Substitutions in a nanobody directed at an EfeO-type cupredoxin-like protein

The target was an EfeO-type cupredoxin-like domain-containing protein from an unclassified Bdellovibrio, possibly a single domain of it: MKKIFIALVAILNLQIAYAKDKPQTISLSVTENGFEPSEIKVKPGTHVILKVTRKTDQTCATEIQIKEKKIKQKLDKDKVATVDIGTLQKGDIRFACGMDMISGHIIAE

The starting binder was a nanobody, numbered sequentially along its chain, as was the target: EVQLVESGGGLVQTGDSLRLSCAASGSTSIIDPMAWFRQAPGKQRELVARVLLDGSTAYADFAKVRFTISRDTAKQTVYLQMSSLRPEDTAVYYCAVHVKGRLYWGQGTQVTVSS

Here is the predicted structure of the unmutated complex.
Amino acid sequence: MKKIFIALVAILNLQIAYAKDKPQTISLSVTENGFEPSEIKVKPGTHVILKVTRKTDQTCATEIQIKEKKIKQKLDKDKVATVDIGTLQKGDIRFACGMDMISGHIIAE
Amino acid sequence: EVQLVESGGGLVQTGDSLRLSCAASGSTSIIDPMAWFRQAPGKQRELVARVLLDGSTAYADFAKVRFTISRDTAKQTVYLQMSSLRPEDTAVYYCAVHVKGRLYWGQGTQVTVSS
């Protein structure tokens, strides 16, 4: 009885810790108007994964870059690009197209 | 609402120079960057050059030698100086500006370069 109860408590604590590290998936589109959405708000400590889809050829955003994370990712039309930006601390992370013409940001606050 | 007025296009000869202008008005927010794009018939619209508010520039490979982008922040105007024009530069040239996460487009000005 006690040994089984201790094991269940340990499993529960592990699942709680594991759940706190679960990433948040955020969809991001590129249209002729830029990144949509161009502003994303998360809580500090969130592990963020962007799912980026370029929906138009009438854009400069054939790649996405996040200089602070040293990320460059090609964006093929109508294909989802998965960009893991990691766990974000309090602050502002800017993302932009490869020519730095259009941009947006993720605000952890 | 942001409004863009392009001018300076026209018909020119190979080897000529041309200066495009685009004045932005109606924005209550910072305009950054300002840019020129072009689109030839049957082609995708492509970035020619862009200029940031801090003056930093970037150019497409075809434009690096022959084209110069600049801006006059007081007039909210962006320029494209095009030199040594070639028939392959024939296109509609579009002004574009980025304001609060959104890109605004002008109506375009035609540049035609004959041999």

All structures and effects described here were predicted by computation, and none was measured by experiment.

The first design carried Pro33Ile in the binder's CDR1 and scored below the starting sequence. Proline had rested against the target's Met101. With isoleucine the model could not place the binder reliably, so the loss could not be traced to a particular contact.

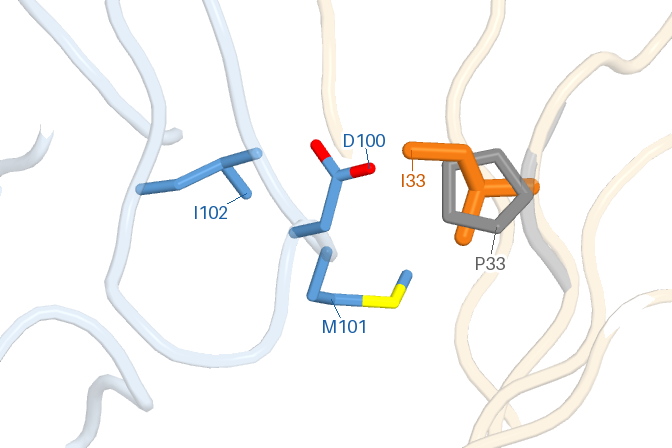
Pro33Ile near target Asp100, Met101 and Ile102, with the variant laid onto the earlier pose, the old side chain in gray, the new one in orange and target residues in blue. In every panel, a dashed line is a polar contact in that particular model; the discussion ignores those that don't recur across predictions.

Ala35Asp, also in CDR1, was computed to be strongly unfavorable. The alanine methyl group had packed against target Met101, and the variant had no dependable binding pose. A carboxylate was probably costly to bury beside that nonpolar side chain.

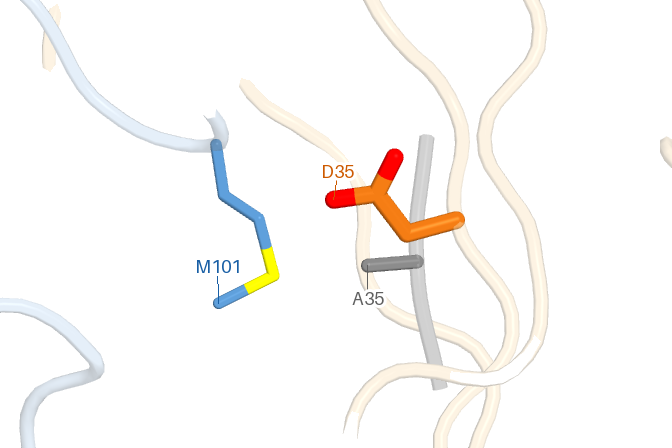
Ala35Asp beside target Met101.

With Leu103Phe in CDR3, the nanobody was much less likely to bind, by the model. The leucine had formed a backbone-to-backbone hydrogen bond with target Asn33 and packed against Asn33, Met101 and Ile102. No clear pose emerged with phenylalanine, whose rigid ring may have been too bulky for this space.

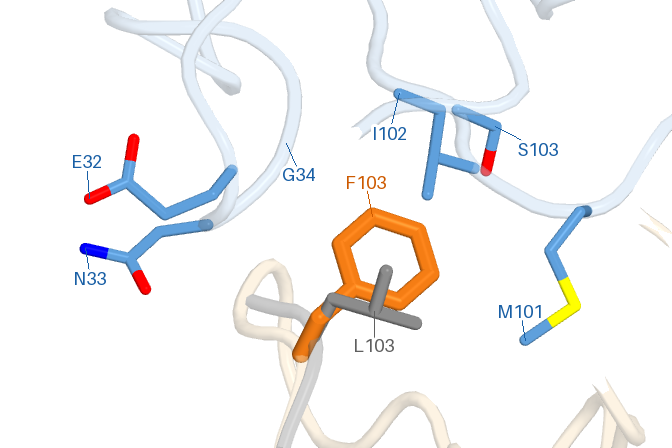
Leu103Phe, laid onto the earlier pose, with target Glu32, Asn33, Gly34, Met101, Ile102 and Ser103.

Leu52Lys in CDR2 raised the predicted affinity. Leucine had only grazed target Asp100, whereas lysine packed against it and formed a salt bridge, and binder Arg102 also came to rest on target Asn33. The new charge pair probably outweighed any repulsion from the target's nearby Arg94. This design became the current lead.

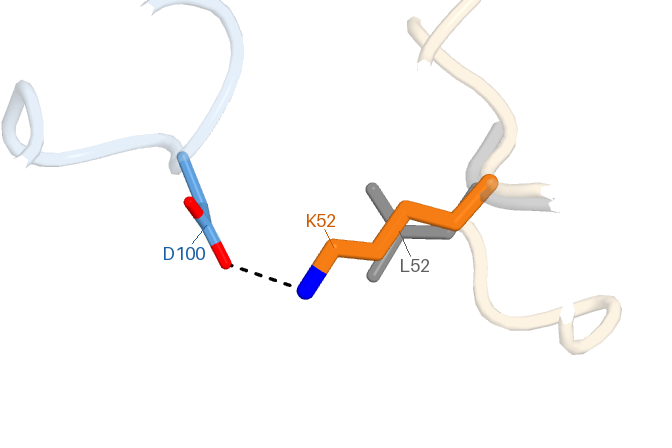
Leu52Lys beside target Asp100.

Ala96Phe, at the base of CDR3, scored far below the current lead. Alanine had sat at the very edge of contact with target Met101, and the phenylalanine variant could not be placed with confidence. The ring plausibly crowded the space that the methionine occupied.

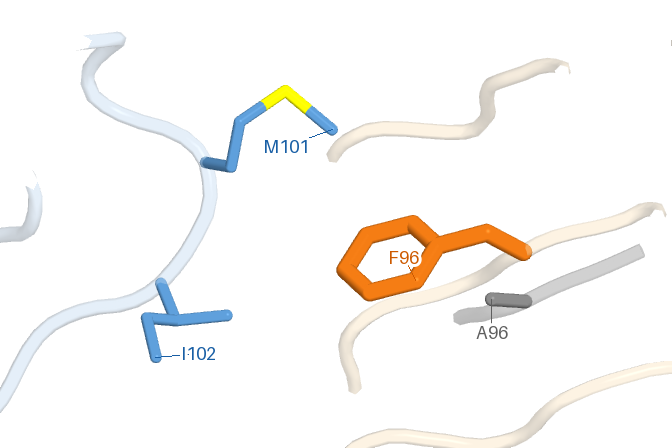
Ala96Phe with target Met101 and Ile102.

Proline at the same position, Ala96Pro, also gave a much lower predicted affinity. The faint contact with target Met101 persisted, but binder Trp105 lost its hydrogen bond to the backbone of target Glu32. Binder Gln44 gained packing on target Gln58, and binder Lys52 exchanged one like-charged target neighbor, Arg94, for another, Lys67. Proline may have distorted the strand supporting CDR3, so this position seemed to need both a small side chain and an ordinary backbone.

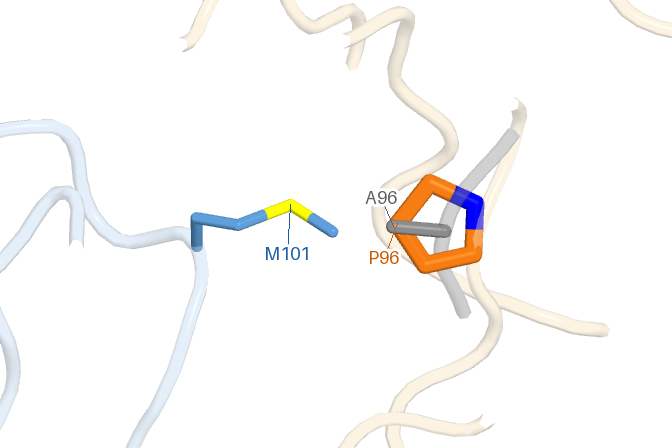
Ala96Pro beside target Met101.

Arg50Lys in CDR2 was computed to be highly unfavorable, although it conserved the charge. Arginine had hydrogen bonded to the backbone of target Met99 and lain against Met101, while lysine yielded no reliable pose. This suggested that the reach and flat, hydrogen-donating guanidinium group of arginine mattered beyond its charge.

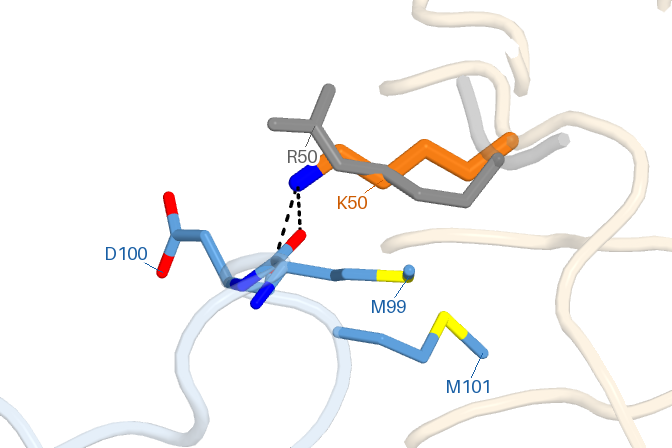
Arg50Lys with target Met99, Asp100 and Met101.

The CDR3 substitution Lys100Asn left the predicted affinity essentially unchanged. Both side chains merely brushed target Ser38, so removing the charge disturbed no substantial contact. Lysine was retained.

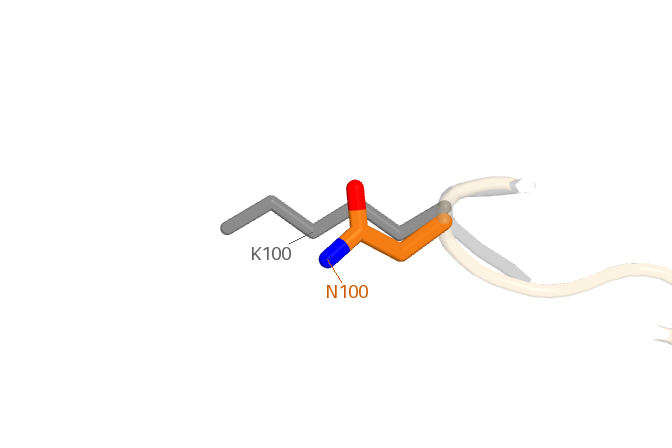
Lys100Asn, with no target residue close enough to be drawn.

One residue further along, Gly101Ser scored below the current lead. Glycine had been in marginal contact with target Asn33, Phe35, Ser38 and Ser103, and serine kept all of these except Phe35. Binder Arg45 meanwhile gained packing on target Gln58. These small shifts did not explain the decline.

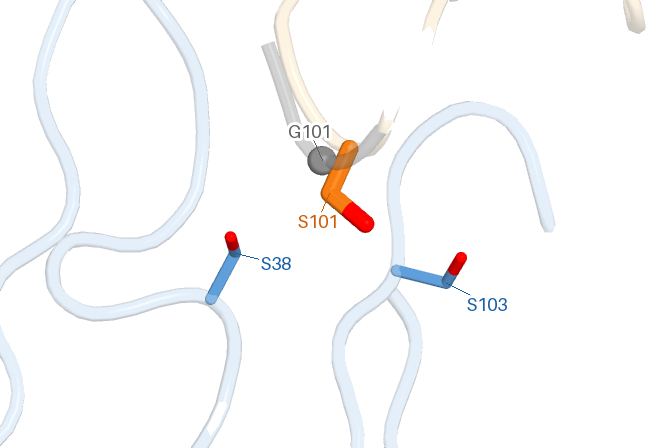
Gly101Ser with target Ser38 and Ser103.

Arg50Thr made the nanobody far less likely to bind, by the model. The short threonine only skimmed target Gly98 and Met99, giving up the hydrogen bond to the Met99 backbone and the packing on Met101. The binder shifted, and although its His98 now met target Met101, its Leu103 and Arg102 lost, respectively, the backbone bond and the packing with target Asn33. Together with the lysine result, this suggested that Arg50 helped to hold the whole binder in position.

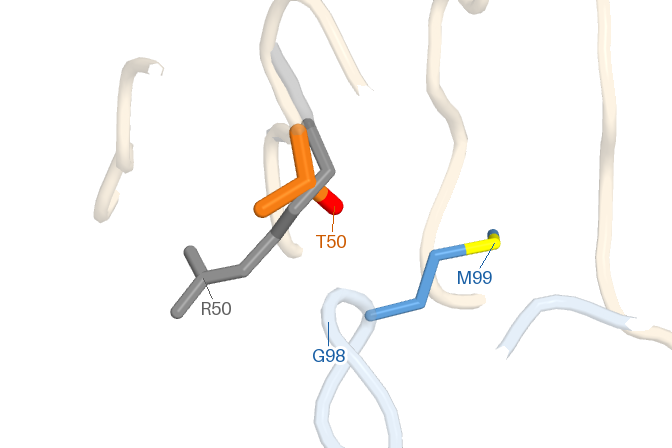
Arg50Thr with target Gly98 and Met99, with the old binder laid onto the new pose.

Leu103Phe was then made in the Lys52 background, where it was computed to be very unfavorable. Here the leucine had kept its backbone bond to target Asn33 and packed against Asn33 and Ile102. Phenylalanine again left the pose unresolved, consistent with too little room for an aromatic ring.

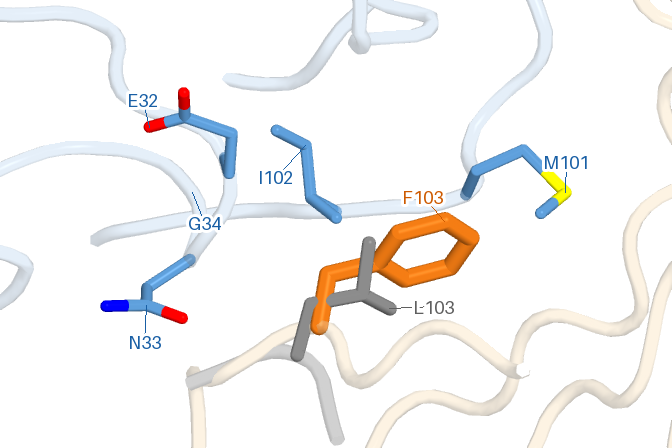
Leu103Phe with target Glu32, Asn33, Gly34, Met101 and Ile102.

Predicted affinity was lower with Arg102Gly in CDR3. Arginine had packed against target Asn33, which glycine hardly reached. The lost packing, and perhaps a more flexible loop, probably accounted for the decline, which occurred even though binder Arg45 picked up its contact with target Gln58.

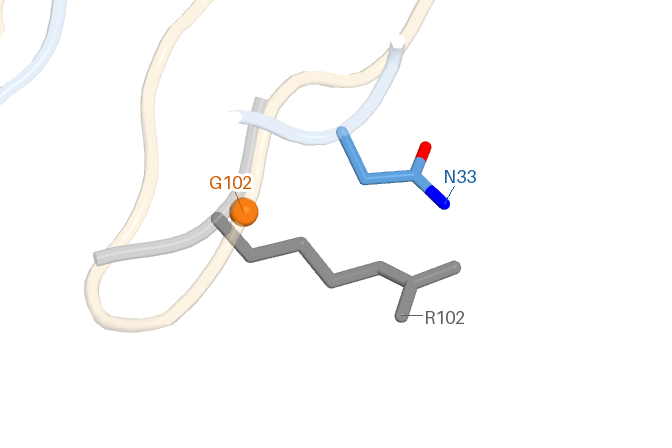
Arg102Gly beside target Asn33.

Leu103Pro scored well below the current lead, by a large margin. Proline has no amide hydrogen to donate and restricts the backbone, either of which could explain why the hydrogen bond to target Asn33 disappeared. The packing on target Asn33 and Ile102 went too, leaving only a glancing contact with Glu32. In the displaced pose, binder Arg102 also left target Asn33, while binder His98 moved onto target Met101.

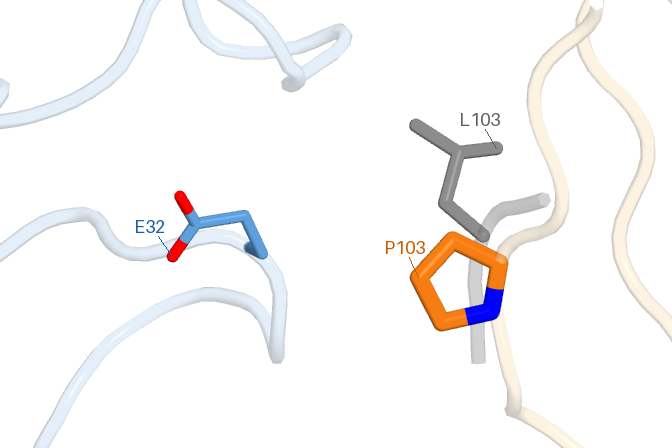
Leu103Pro near target Glu32, with the old binder laid onto the new pose.

Tyr59Asn in CDR2 was computed to be roughly neutral. Tyrosine and asparagine each made only slight contact with target Met99, so the aromatic ring appeared to contribute little. The current lead stayed as it was.

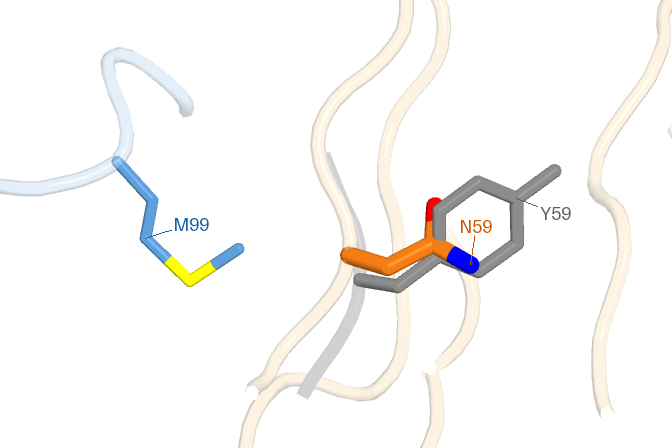
Tyr59Asn beside target Met99.

The design with Gly101Phe scored about level with the current lead and was not carried forward. In place of glycine's marginal contacts, the ring packed against target Ser38, Ser103, Gly104 and His105, and binder Arg45 again met target Gln58. The added packing brought no net predicted gain, but it showed that bulk alone could not explain the result with serine.

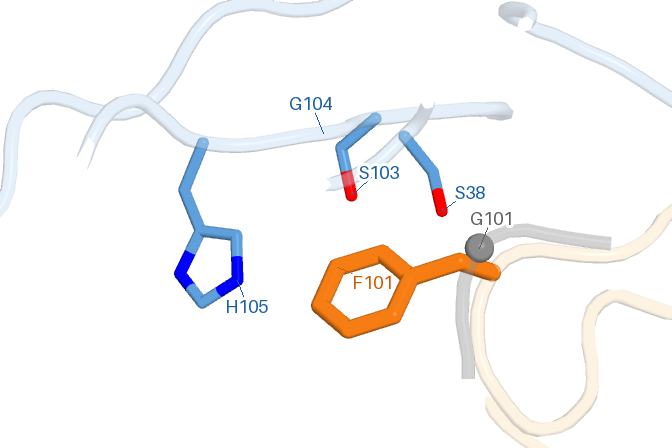
Gly101Phe with target Ser38, Ser103, Gly104 and His105.

With His98Gln in CDR3, the nanobody was more likely to bind, by the model. Histidine had packed against target Ile102 and Ser103 and hydrogen bonded to the Ser103 backbone. Glutamine kept that bond and the Ile102 contact, and also bonded to the serine side chain, probably because its flexible amide could both donate and accept. Elsewhere, binder Arg50 gained a hydrogen bond to the backbone of target Asp100, and binder Arg45 packed on target Gln58. The design, now carrying Lys52 and Gln98, became the current lead.

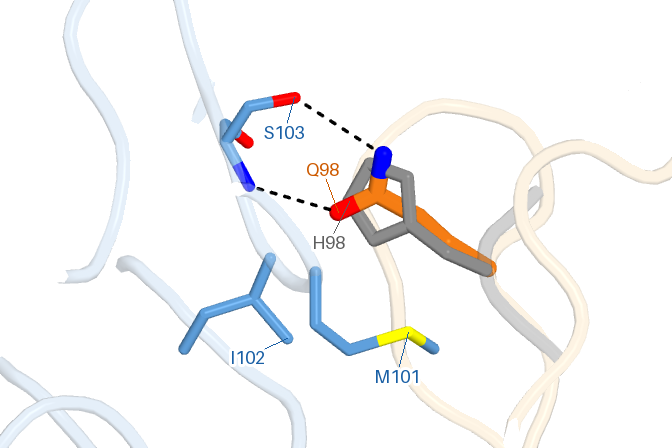
His98Gln with target Met101, Ile102 and Ser103.

Leu103Ile was computed to be favorable and was added to the current lead. Like leucine, isoleucine formed the backbone bond to target Asn33 and packed against Asn33 and Ile102, so the contacts did not account for the gain. Its beta-branched side chain may have fitted more closely or favored an extended backbone, while avoiding the bulk of phenylalanine and the constraints of proline.

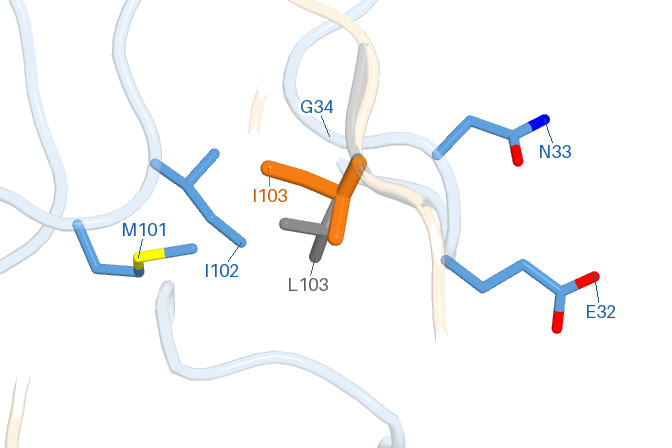
Leu103Ile with target Glu32, Asn33, Gly34, Met101 and Ile102.

In this background, Pro33Ile lowered the predicted affinity. This time a pose was obtained, in which isoleucine packed against target Met101 as proline had, but binder Arg50 lost its packing on target Asp100. The compact proline ring may have suited this spot because it left the neighboring arginine undisturbed.

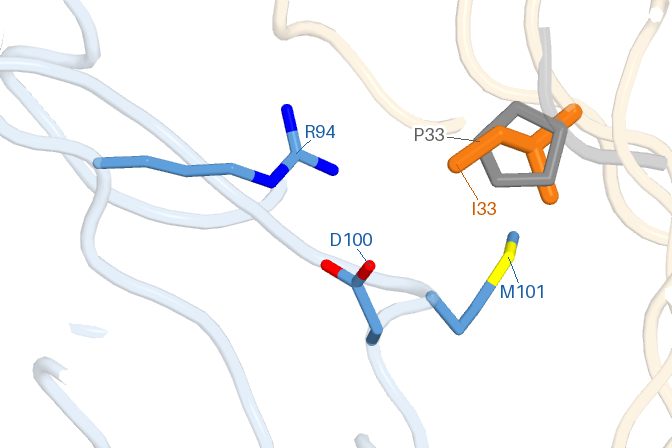
Pro33Ile with target Arg94, Asp100 and Met101.

Lys100Arg made no appreciable difference to predicted affinity, and lysine was kept. Arginine, like lysine and asparagine before it, scarcely reached target Ser38, which suggested that this side chain lay at the periphery of the interface.

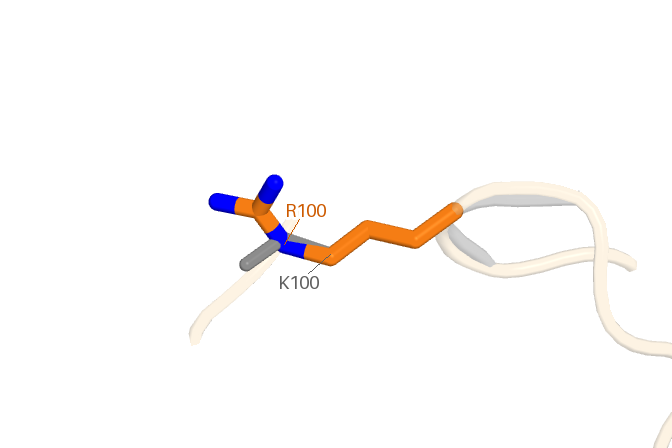
Lys100Arg, with no target residue near enough to be shown.

The best design combined Leu52Lys, His98Gln and Leu103Ile. It scored far above the starting nanobody and had a confidently predicted interface.

Its sequence was: EVQLVESGGGLVQTGDSLRLSCAASGSTSIIDPMAWFRQAPGKQRELVARVKLDGSTAYADFAKVRFTISRDTAKQTVYLQMSSLRPEDTAVYYCAVQVKGRIYWGQGTQVTVSS

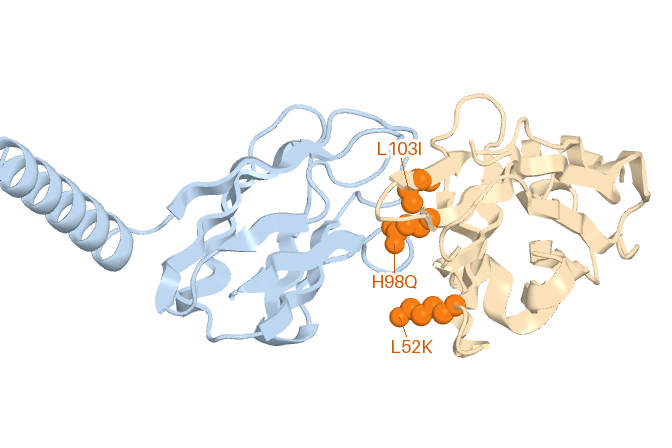
The whole final complex, with the target in pale blue, the binder in pale orange and the side chains that differ from the start as orange spheres.

Overall, the predictions favored a binder that enclosed target Met101 in nonpolar side chains and made polar contacts around it. Binder Pro33, Ala35, Phe37 and Leu47 packed against this methionine, with the last two also reaching target Cys60. Arg50 lay against it too and bonded to the backbone of target Met99 and Asp100, while a positive side chain at binder position 52 paired with Asp100. In CDR3, the model preferred glutamine at position 98 for hydrogen bonding to target Ser103, arginine over glycine at 102 for packing on target Asn33, and isoleucine at 103 for packing on Asn33 and Ile102 with the backbone bond intact. The framework residues Gln44, Arg45 and Trp105 contacted target Asp57, Gln58 and Glu32, respectively, although they were never varied.

The predictions argued against an acidic residue at binder position 35, an aromatic ring or proline at 96 or 103, lysine or threonine at 50, isoleucine at 33 and serine at 101. Binder positions 59 and 100 tolerated the substitutions tried, as did 101 with phenylalanine, but none of these improved predicted affinity.